# Side-chain substitutions at an antibody interface with phosphoribosyl-ATP pyrophosphohydrolase

A helical phenylalanine, its ring set among glutamates, marked the site on bacterial phosphoribosyl-ATP pyrophosphohydrolase against which an antibody Fv was modelled. Around it, helices and loops presented a mixture of acidic, small polar and hydrophobic side chains. Nothing was measured experimentally; structures and binding effects alike were computational predictions.

Target sequence: MKISISSEEFVNEFSELKRQLVEGYFSKDSEISRLNTLEDAGIDAKQLDVIKGVVDESLTDALYTILLGLEGSAAIGKHQICYKLQDELGTELTGEFEELAFEALQEKHT

Starting design: VH: QVQLQESGPGLVKPSETLSLTCTVSGFPDKFRLYHWVRQAPGKGLEWLGVINYIGTAIYNTPFTSRLTISVDTSKNQFSLKLSSVTAADTAVYYCARTRASVLEHWGQGTLVTVSS VL: EIVLTQSPDFQSVTPKEKVTITCRASQSVGNYLHWYQQKPDQSPKLLIKHASKLASGIPSRFSGSGSGTDFTLTINSLEAEDAATYYCQQKYGAPRTFGQGTKLEIK

Here is the predicted structure of the unmutated complex.
């Protein structure tokens, strides 16, 4: 069975990736934890909160810029290219990433 | 309520650089895109470029060599510099902000005249 | 670059009549076509987004239709305040482009 994805679902995959990376980097039980490296460098709990915030912002900035670049609303790098993105059924996904990414990549209280 | 206001010199000499600033007031939203659009007297709208809050810009093709758009997030401002101007660059310059890919919020516009 | 060609360039219209403005794109833009209204000495104002969705606060006499290359803005029962220049705009391609405009005057 072929799987189709909506533009909203596609953008939400990026939000989930960000959540998984931030949570994973800053959790003791995570396979990708970075806490040992940071604590070994003398980073205290208050500094960890600041660093976690910066990592979250960095991922948000990168993922948002990539999503905008896929529909020509930002440059991902030095080339100004209009991309078109489709799922395997040929459905075009680009066009509304600016609004969808804005909603998906902001931290929300659940 | 978001408000955008263009500011800068209304008169620029040929071959010099046109420089404008757009100040965003109200509830600023760093995830929005900020555009420059111009309109020569009696003519239609011409899109110049767009910038995001981390400072990456896309320019309309005729302007890629002369146009720079920049952002200063600490002042809620973005700016336009258009080098080597001629009389053809005389226009009302608008700044605008997008929501969902549309230019929903516009400044009042500022006339810039290029004249000796 | 995607060129948007509007028709007509100018139209003198009578109040309460139906007005139709067209926008043709040089290549498909899907539904990523927007309409703006600009009254004399004012900034442009969003009317229609994504070909057919009415913007907030816009009267229901305005409507949009079309997809791909052929788009239409319709004003049912024109009012005097609708005297303005109307622009289509595409976001599908970079750079974004506007149509050349359609000026409506009330006669």
């Amino acid at each position: 069975m072929k799987i189709s994805i909506s533009s909203e679902e596609f953008v939400n995959e990026f939000s989930e990736l960000k959540r998984q990376l931030v949570e994973g980097y800053f959790s003791k039980d995570s396979e990708i934890s970075r806490l040992n490296t940071l604590e070994d460098a003398g980073i205290d709990a208050k500094q960890l909160d600041v660093i976690k915030g910066v990592v979250d912002e960095s991922l948000t900035d990168a993922l948002y810029t990539i999503l905008l670049g896929l529909e020509g609303s930002a440059a991902i790098g030095k080339h100004q290219i209009c991309y078109k993105l489709q799922d395997e059924l040929g459905t075009e996904l680009t066009g509304e990433f600016e609004e969808l990414a804005f909603e998906a990549l902001q931290e929300k209280h659940t | 309520q978001v408000q955008l206001q263009e500011s800068g010199p209304g008169l620029v000499k040929p071959s010099e650089t046109l420089s404008l600033t757009c100040t965003v007031s109200g509830f600023p939203d760093k995830f929005r895109l900020y555009h420059w659009v111009r309109q020569a007297p009696g003519k239609g709208l011409e899109w110049l470029g767009v910038i995001n809050y981390i400072g990456t810009a896309i320019y309309n093709t005729p302007f890629t060599s002369r146009l720079t758009i920049s952002v200063d997030t600490s002042k809620n401002q973005f700016s336009l510099k258009l080098s080597s101007v001629t009389a053809a660059d005389t226009a009302v310059y608008y700044c605008a902000r997008t929501r969902a890919s549309v230019l929903e919020h516009w400044g009042q516009g500022t006339l810039v005249t290029v004249s000796s | 670059e995607i060129v948007l060609t509007q028709s007509p360039d100018f139209q003198s219209v009578t109040p309460k009549e139906k007005v139709t403005i067209t926008c043709r794109a040089s290549q498909s833009v899907g539904n990523y076509l927007h309409w703006y209204q600009q009254k004399p000495d004012q900034s442009p104002k969003l009317l229609i987004k994504h070909a057919s969705k009415l913007a907030s606060g816009i009267p229901s006499r305005f409507s949009g239709s079309g997809s791909g290359t052929d788009f239409t803005l319709t004003i049912n029962s024109l009012e005097a305040e609708d005297a303005a220049t109307y622009y289509c705009q595409q976001k599908y391609g970079a750079p974004r482009t506007f149509g050349q405009g359609t000026k409506l005057e009330i006669k």

Residues were numbered sequentially along each chain, not by an antibody convention. Those labelled heavy or light belong to the binder, and all others to the target. Each trial modified the best design so far, termed the reference, and was compared with it.

## 1. Light K91S

Light K91S was evaluated, and the verdict was a loss of predicted binding. In CDR-L3, the lysine had formed a salt bridge with E71 and a hydrogen bond to S73, whereas serine made no lasting contact. Short and uncharged, it probably could neither reach these partners nor complement the glutamate. The starting design was kept.

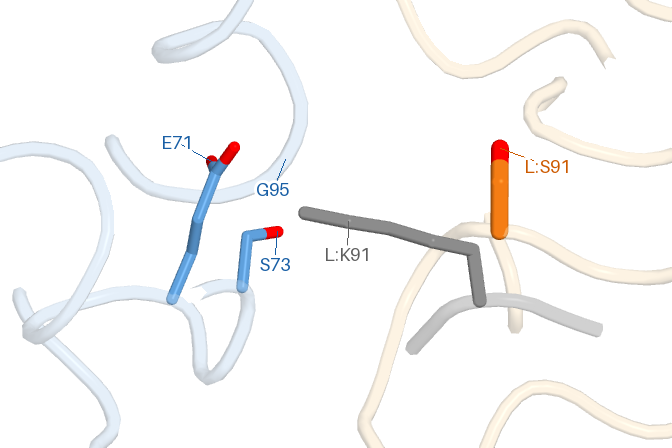
Light K91S beside target E71, S73 and G95, with the old side chain in gray, the new one in orange and target residues in blue. The close-ups each come from a single predicted structure, whose polar contacts are dashed; only those that persist from model to model count as bonds in the text.

## 2. Heavy L33Y

Owing to heavy L33Y, the complex was predicted to weaken greatly. This CDR-H1 leucine had rested against L68 and E98, and with tyrosine in its place the antibody could not be positioned reliably. A plausible inference was that the space suited leucine's particular shape and hydrophobicity. The substitution was discarded.

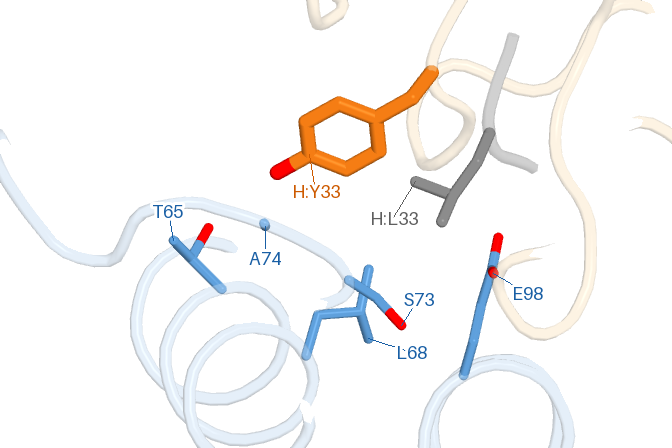
Heavy L33Y among target T65, L68, S73, A74 and E98.

## 3. Heavy L33I and light Y32F/R96G

Heavy L33I with light Y32F/R96G came next, and severely hurt predicted binding. In the reference, heavy L33 had met L68 and E98, light Y32 had lain against G95, and light R96 had hydrogen-bonded to S73. The variant gave no dependable binding mode. Branching closer to the backbone at heavy position 33 or removal of the arginine side chain could have been responsible, but their effects were not separated. None of the substitutions was retained.

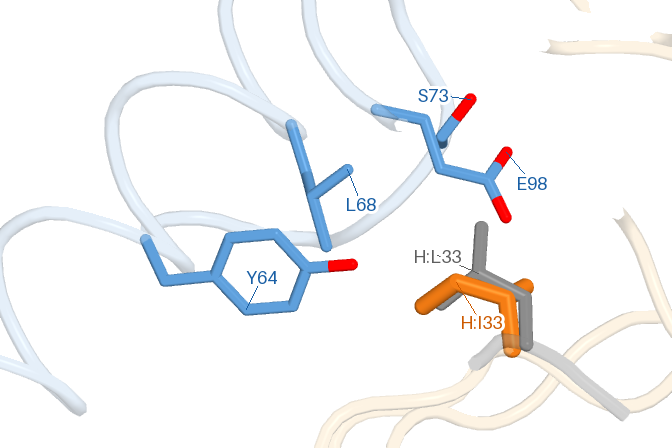
Heavy L33I, laid onto the reference pose, with target Y64, L68, S73 and E98.

## 4. Heavy R32Y/I54M

When introduced into the binder, heavy R32Y/I54M sharply impaired modelled binding. Heavy R32 had paired with E99 while leaning on F102, and heavy I54, in CDR-H2, had covered D61 and T65. The variant's placement was too uncertain for new contacts to be read. Tyrosine could not supply arginine's charge, and methionine is more flexible than isoleucine, so either may have contributed. The reference stood.

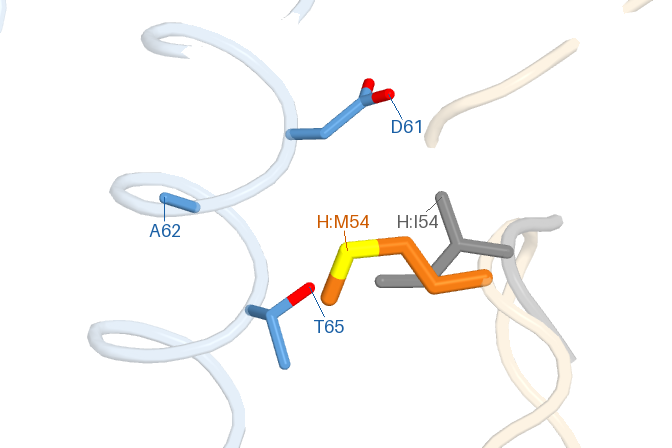
Heavy I54M, superimposed on the reference pose, near target D61, A62 and T65.

## 5. Heavy D29V/N52E and light Y32T

For heavy D29V/N52E with light Y32T, the computed verdict was a large loss. Heavy D29 had contacted F102, light Y32 had covered G95, and heavy N52 had only grazed T65, L68 and A74. No trustworthy arrangement emerged for the variant, which was rejected. Placing a carboxylate beside hydrophobic L68, on an already acidic target, was one possible cause; losing the aromatic ring over G95 was another.

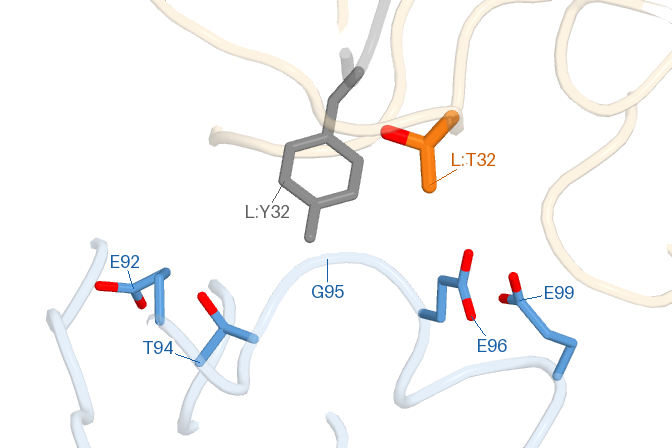
Light Y32T with target E92, T94, G95, E96 and E99.

## 6. Light H50K

As a result of light H50K, the modelled complex strengthened. The CDR-L2 histidine had made no persistent contact, whereas lysine formed a salt bridge with E96. Longer than histidine and more reliably protonated, lysine appeared well suited to reaching this acidic loop residue. Elsewhere, light A94 came to rest against C82. The variant became the reference.

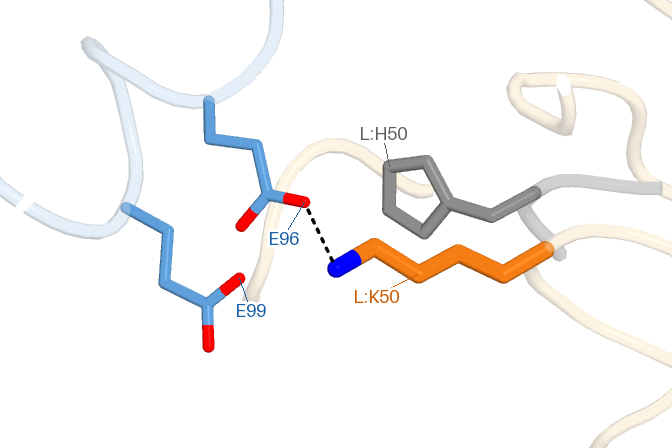
Light H50K with target E96 and E99.

## 7. Heavy R32F/A100Y and light Y92N

The next case, heavy R32F/A100Y with light Y92N, left predicted binding about the same. Heavy F32 preserved contact with F102, the arginine's only steady partner in this reference. In CDR-H3, heavy Y100 lay against E99 and E103 and hydrogen-bonded to the latter, where alanine had merely brushed E99. Light N92, however, lost the tyrosine's packing and hydrogen bond with E92.

Elsewhere, heavy F31 reached L105 and light K50 paired with E99, while heavy D29 left F102 and light A94 left C82. Gains and losses may have cancelled, and the reference was unchanged.

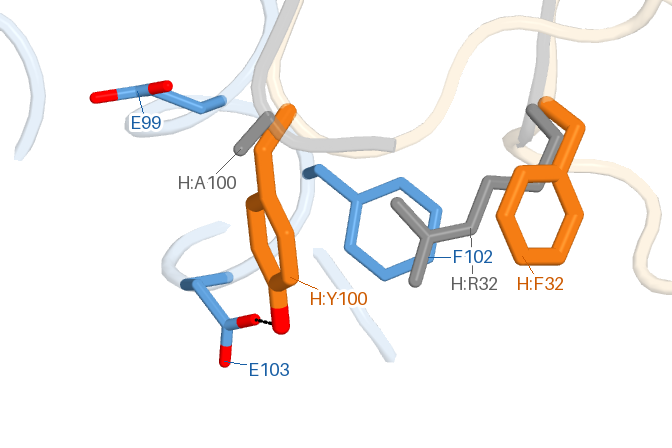
Heavy R32F/A100Y with target E99, F102 and E103.

## 8. Heavy K30R/A100S and light Y32F

Introduced together, heavy K30R/A100S and light Y32F had no appreciable effect on computed binding. Heavy R30 formed a salt bridge with D61 that lysine had not, and heavy S100 sat more firmly against E99. Light F32 contacted G95 and E96 but lacked the hydroxyl that had bonded to E96. Again heavy F31 gained L105, light K50 gained E99, and heavy D29 lost F102.

Exposed salt bridges often barely repay the cost of displacing water, which might explain the lack of net benefit. The substitutions were not carried forward.

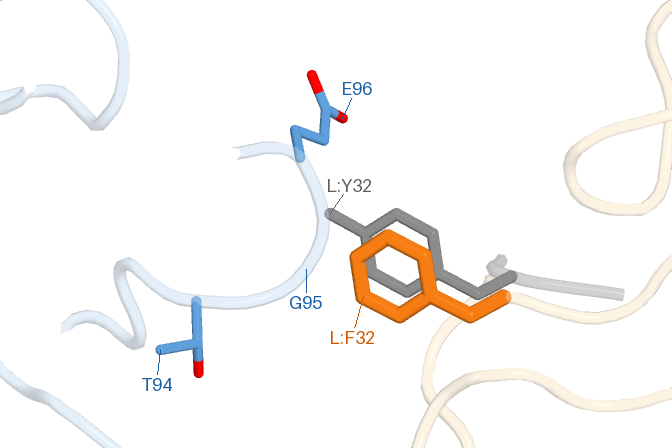
Light Y32F beside target T94, G95 and E96.

## 9. Heavy L33F/T56V/S101I

Assessment of heavy L33F/T56V/S101I returned a large predicted loss. Heavy L33 had fitted against L68 and E98, while heavy T56 had skimmed T65, A74 and A75, and heavy S101 had only just reached E98 and E99. The variant could not be placed with confidence and was dropped. By analogy with tyrosine in trial 2, the phenylalanine was a likely cause, although both accompanying substitutions also removed hydroxyls.

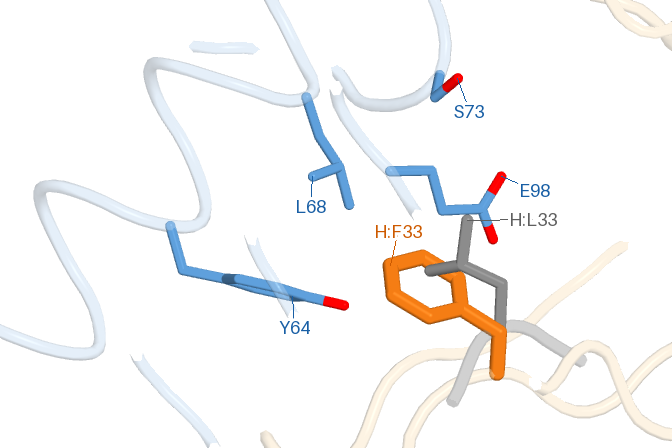
Heavy L33F among target Y64, L68, S73 and E98.

## 10. Heavy L33K

With heavy L33K, the complex was expected to become far weaker. Leucine's contacts with L68 and E98 gave way to an uncertain binding mode. Although lysine could in principle pair with E98, it would also bring a charge against L68. The position seemed to require a nonpolar fit more than charge complementarity, and leucine was kept.

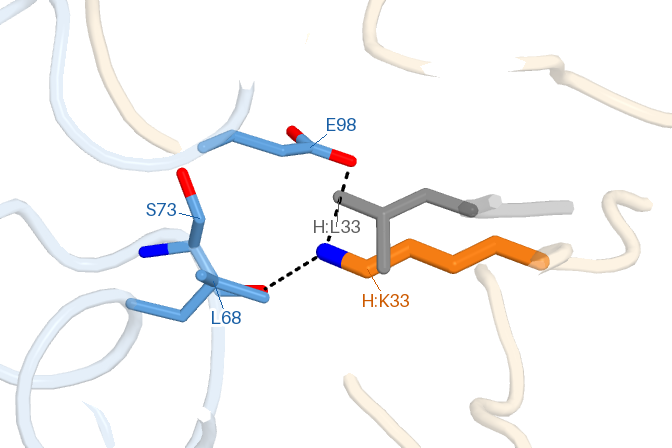
Heavy L33K with target L68, S73 and E98.

## 11. Heavy F31M/T56S

Heavy F31M/T56S was considered next, and it helped predicted binding. Heavy M31 gave up the phenylalanine's contact with T60 but still lay against Y64, F102 and Q106, and the backbone hydrogen bond to Y64 survived. Heavy S56 hydrogen-bonded to the backbone of A75, which threonine had touched only lightly.

Flexible methionine may have adapted better to the target's aromatic rings, or the smaller serine may have settled more easily against the loop. Neither was tested alone, and both entered the new reference.

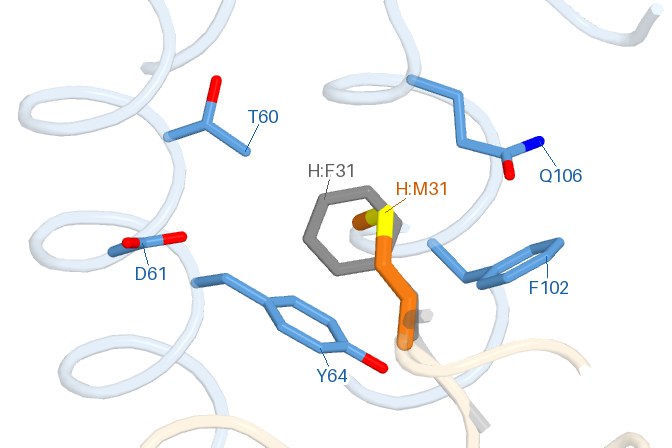
Heavy F31M with target T60, D61, Y64, F102 and Q106.

## 12. Heavy P28T/I54T/I58V

Once placed in the binder, heavy P28T/I54T/I58V impaired predicted binding. Heavy position 28 made no stable contact in either form. Heavy T54 kept D61 but lost T65, and heavy V58 kept A74 and Q80 but lost A75. A new salt bridge between heavy K30 and E57 evidently did not compensate. Reduced hydrophobic coverage may have mattered, as may the loss of proline's restraint on CDR-H1. The reference was retained.

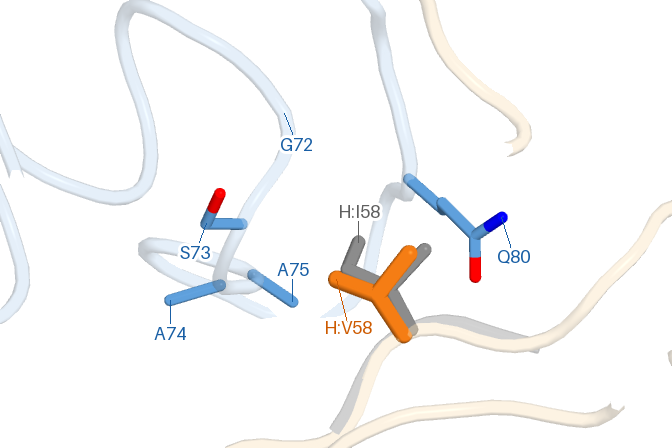
Heavy I58V near target G72, S73, A74, A75 and Q80.

## 13. Heavy R32K/S56T/Y59N

The verdict on heavy R32K/S56T/Y59N was a large loss in modelled affinity. Heavy K32 stayed against F102 but lacked the salt bridge to E99 that arginine made in this reference. Heavy T56 kept the hydrogen bond to A75 and added packing there, and heavy N59 preserved the backbone bond to Q80.

Other contacts disappeared: heavy D29 with F102, heavy I54 with T65, and the hydrogen bond from heavy T98 to E98. New salt bridges, from heavy K30 to E57 and light K50 to E99, did not rescue the variant. The local changes alone scarcely explained so large a decline, and none was adopted.

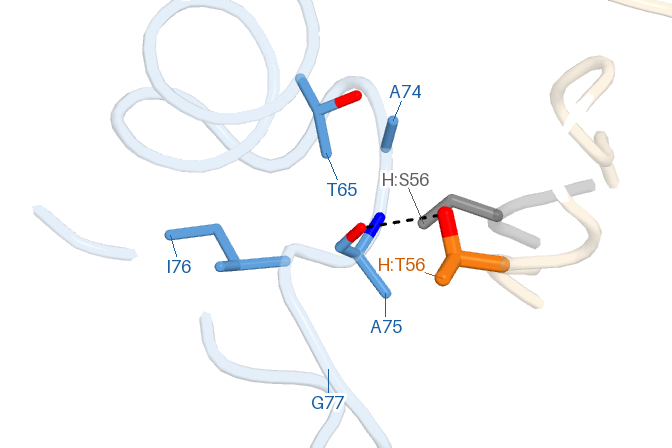
Heavy S56T with target T65, A74, A75, I76 and G77.

## 14. Heavy R32K/V50P and light A94Y

Owing to heavy R32K/V50P and light A94Y, the predicted complex weakened. Heavy K32 again lacked the bridge to E99 and now hardly reached F102. Heavy P50, like valine, only grazed S73, while light Y94 kept contact with C82 and added a hydrogen bond to Q80. Light K50 once more paired with E99.

Lysine may have been a poor substitute for arginine's broad, flat guanidinium group, although proline could also have strained the backbone. The variant was set aside.

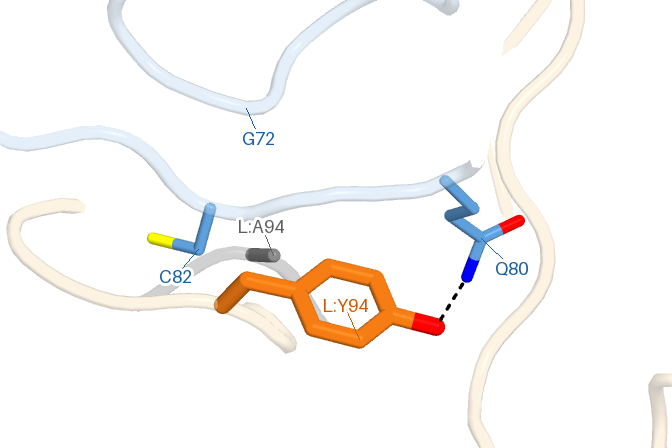
Light A94Y beside target G72, Q80 and C82.

## 15. Heavy N52I/I58V/T98S

Heavy N52I/I58V/T98S followed, and it improved computed binding. Heavy I52 exchanged asparagine's hydrogen bond to T65 for packing against T65 and L68. Heavy V58 again relinquished A75, and heavy S98 kept the hydrogen bond to E98. Further hydrogen bonds appeared from the backbone of heavy S101 to E98, and from light K91 to S73 and the backbone of E71.

Hydrophobic contact with L68 was an attractive explanation, consistent with the result for glutamate in trial 5, but it was not isolated. Heavy I58V, present in both a loss and a gain, could not be judged by itself. All three substitutions were carried forward.

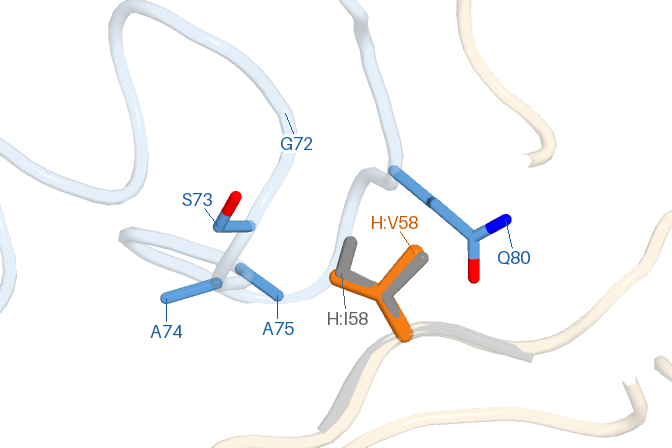
Heavy I58V with target G72, S73, A74, A75 and Q80.

## What the target favored

The best design combined heavy F31M/N52I/T56S/I58V/T98S with light H50K. It was predicted to bind far better than the starting design, through a confidently modelled interface.

Final design: VH: QVQLQESGPGLVKPSETLSLTCTVSGFPDKMRLYHWVRQAPGKGLEWLGVIIYIGSAVYNTPFTSRLTISVDTSKNQFSLKLSSVTAADTAVYYCARSRASVLEHWGQGTLVTVSS VL: EIVLTQSPDFQSVTPKEKVTITCRASQSVGNYLHWYQQKPDQSPKLLIKKASKLASGIPSRFSGSGSGTDFTLTINSLEAEDAATYYCQQKYGAPRTFGQGTKLEIK

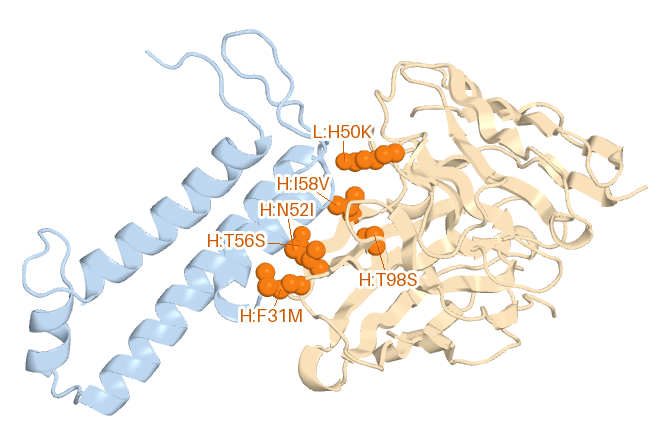
The final complex, with the target in pale blue, the binder in pale orange and side chains that differ from the start as orange spheres.

On the target's helices, the predictions favored well-fitted nonpolar side chains: heavy M31 against Y64 and F102, heavy L33 and I52 against L68, and heavy I54 against T65. Heavy Y53, never varied, added an aromatic contact with Y64 and a hydrogen bond to D61.

Around these, they favored positive residues able to reach acidic or polar partners: heavy R32 at E99, light K50 at E96, light K91 at E71 and S73, and light R96 at S73 and E98. Only the two lysines were supported by single substitutions, and phenylalanine was tolerated at heavy position 32 in one combination. Small hydroxyl residues at heavy positions 56, 98 and 101 supplied hydrogen bonds to A75 or E98, while light Y32 and Y92 engaged the loop bearing E92 and E96.

The predictions argued most strongly against replacing heavy L33, and also against shortening light K91 to serine. Lysine at heavy position 32 and glutamate at heavy position 52 were suspect, though seen only in combinations. Extra peripheral salt bridges did not reliably improve predicted binding, especially where existing packing was lost.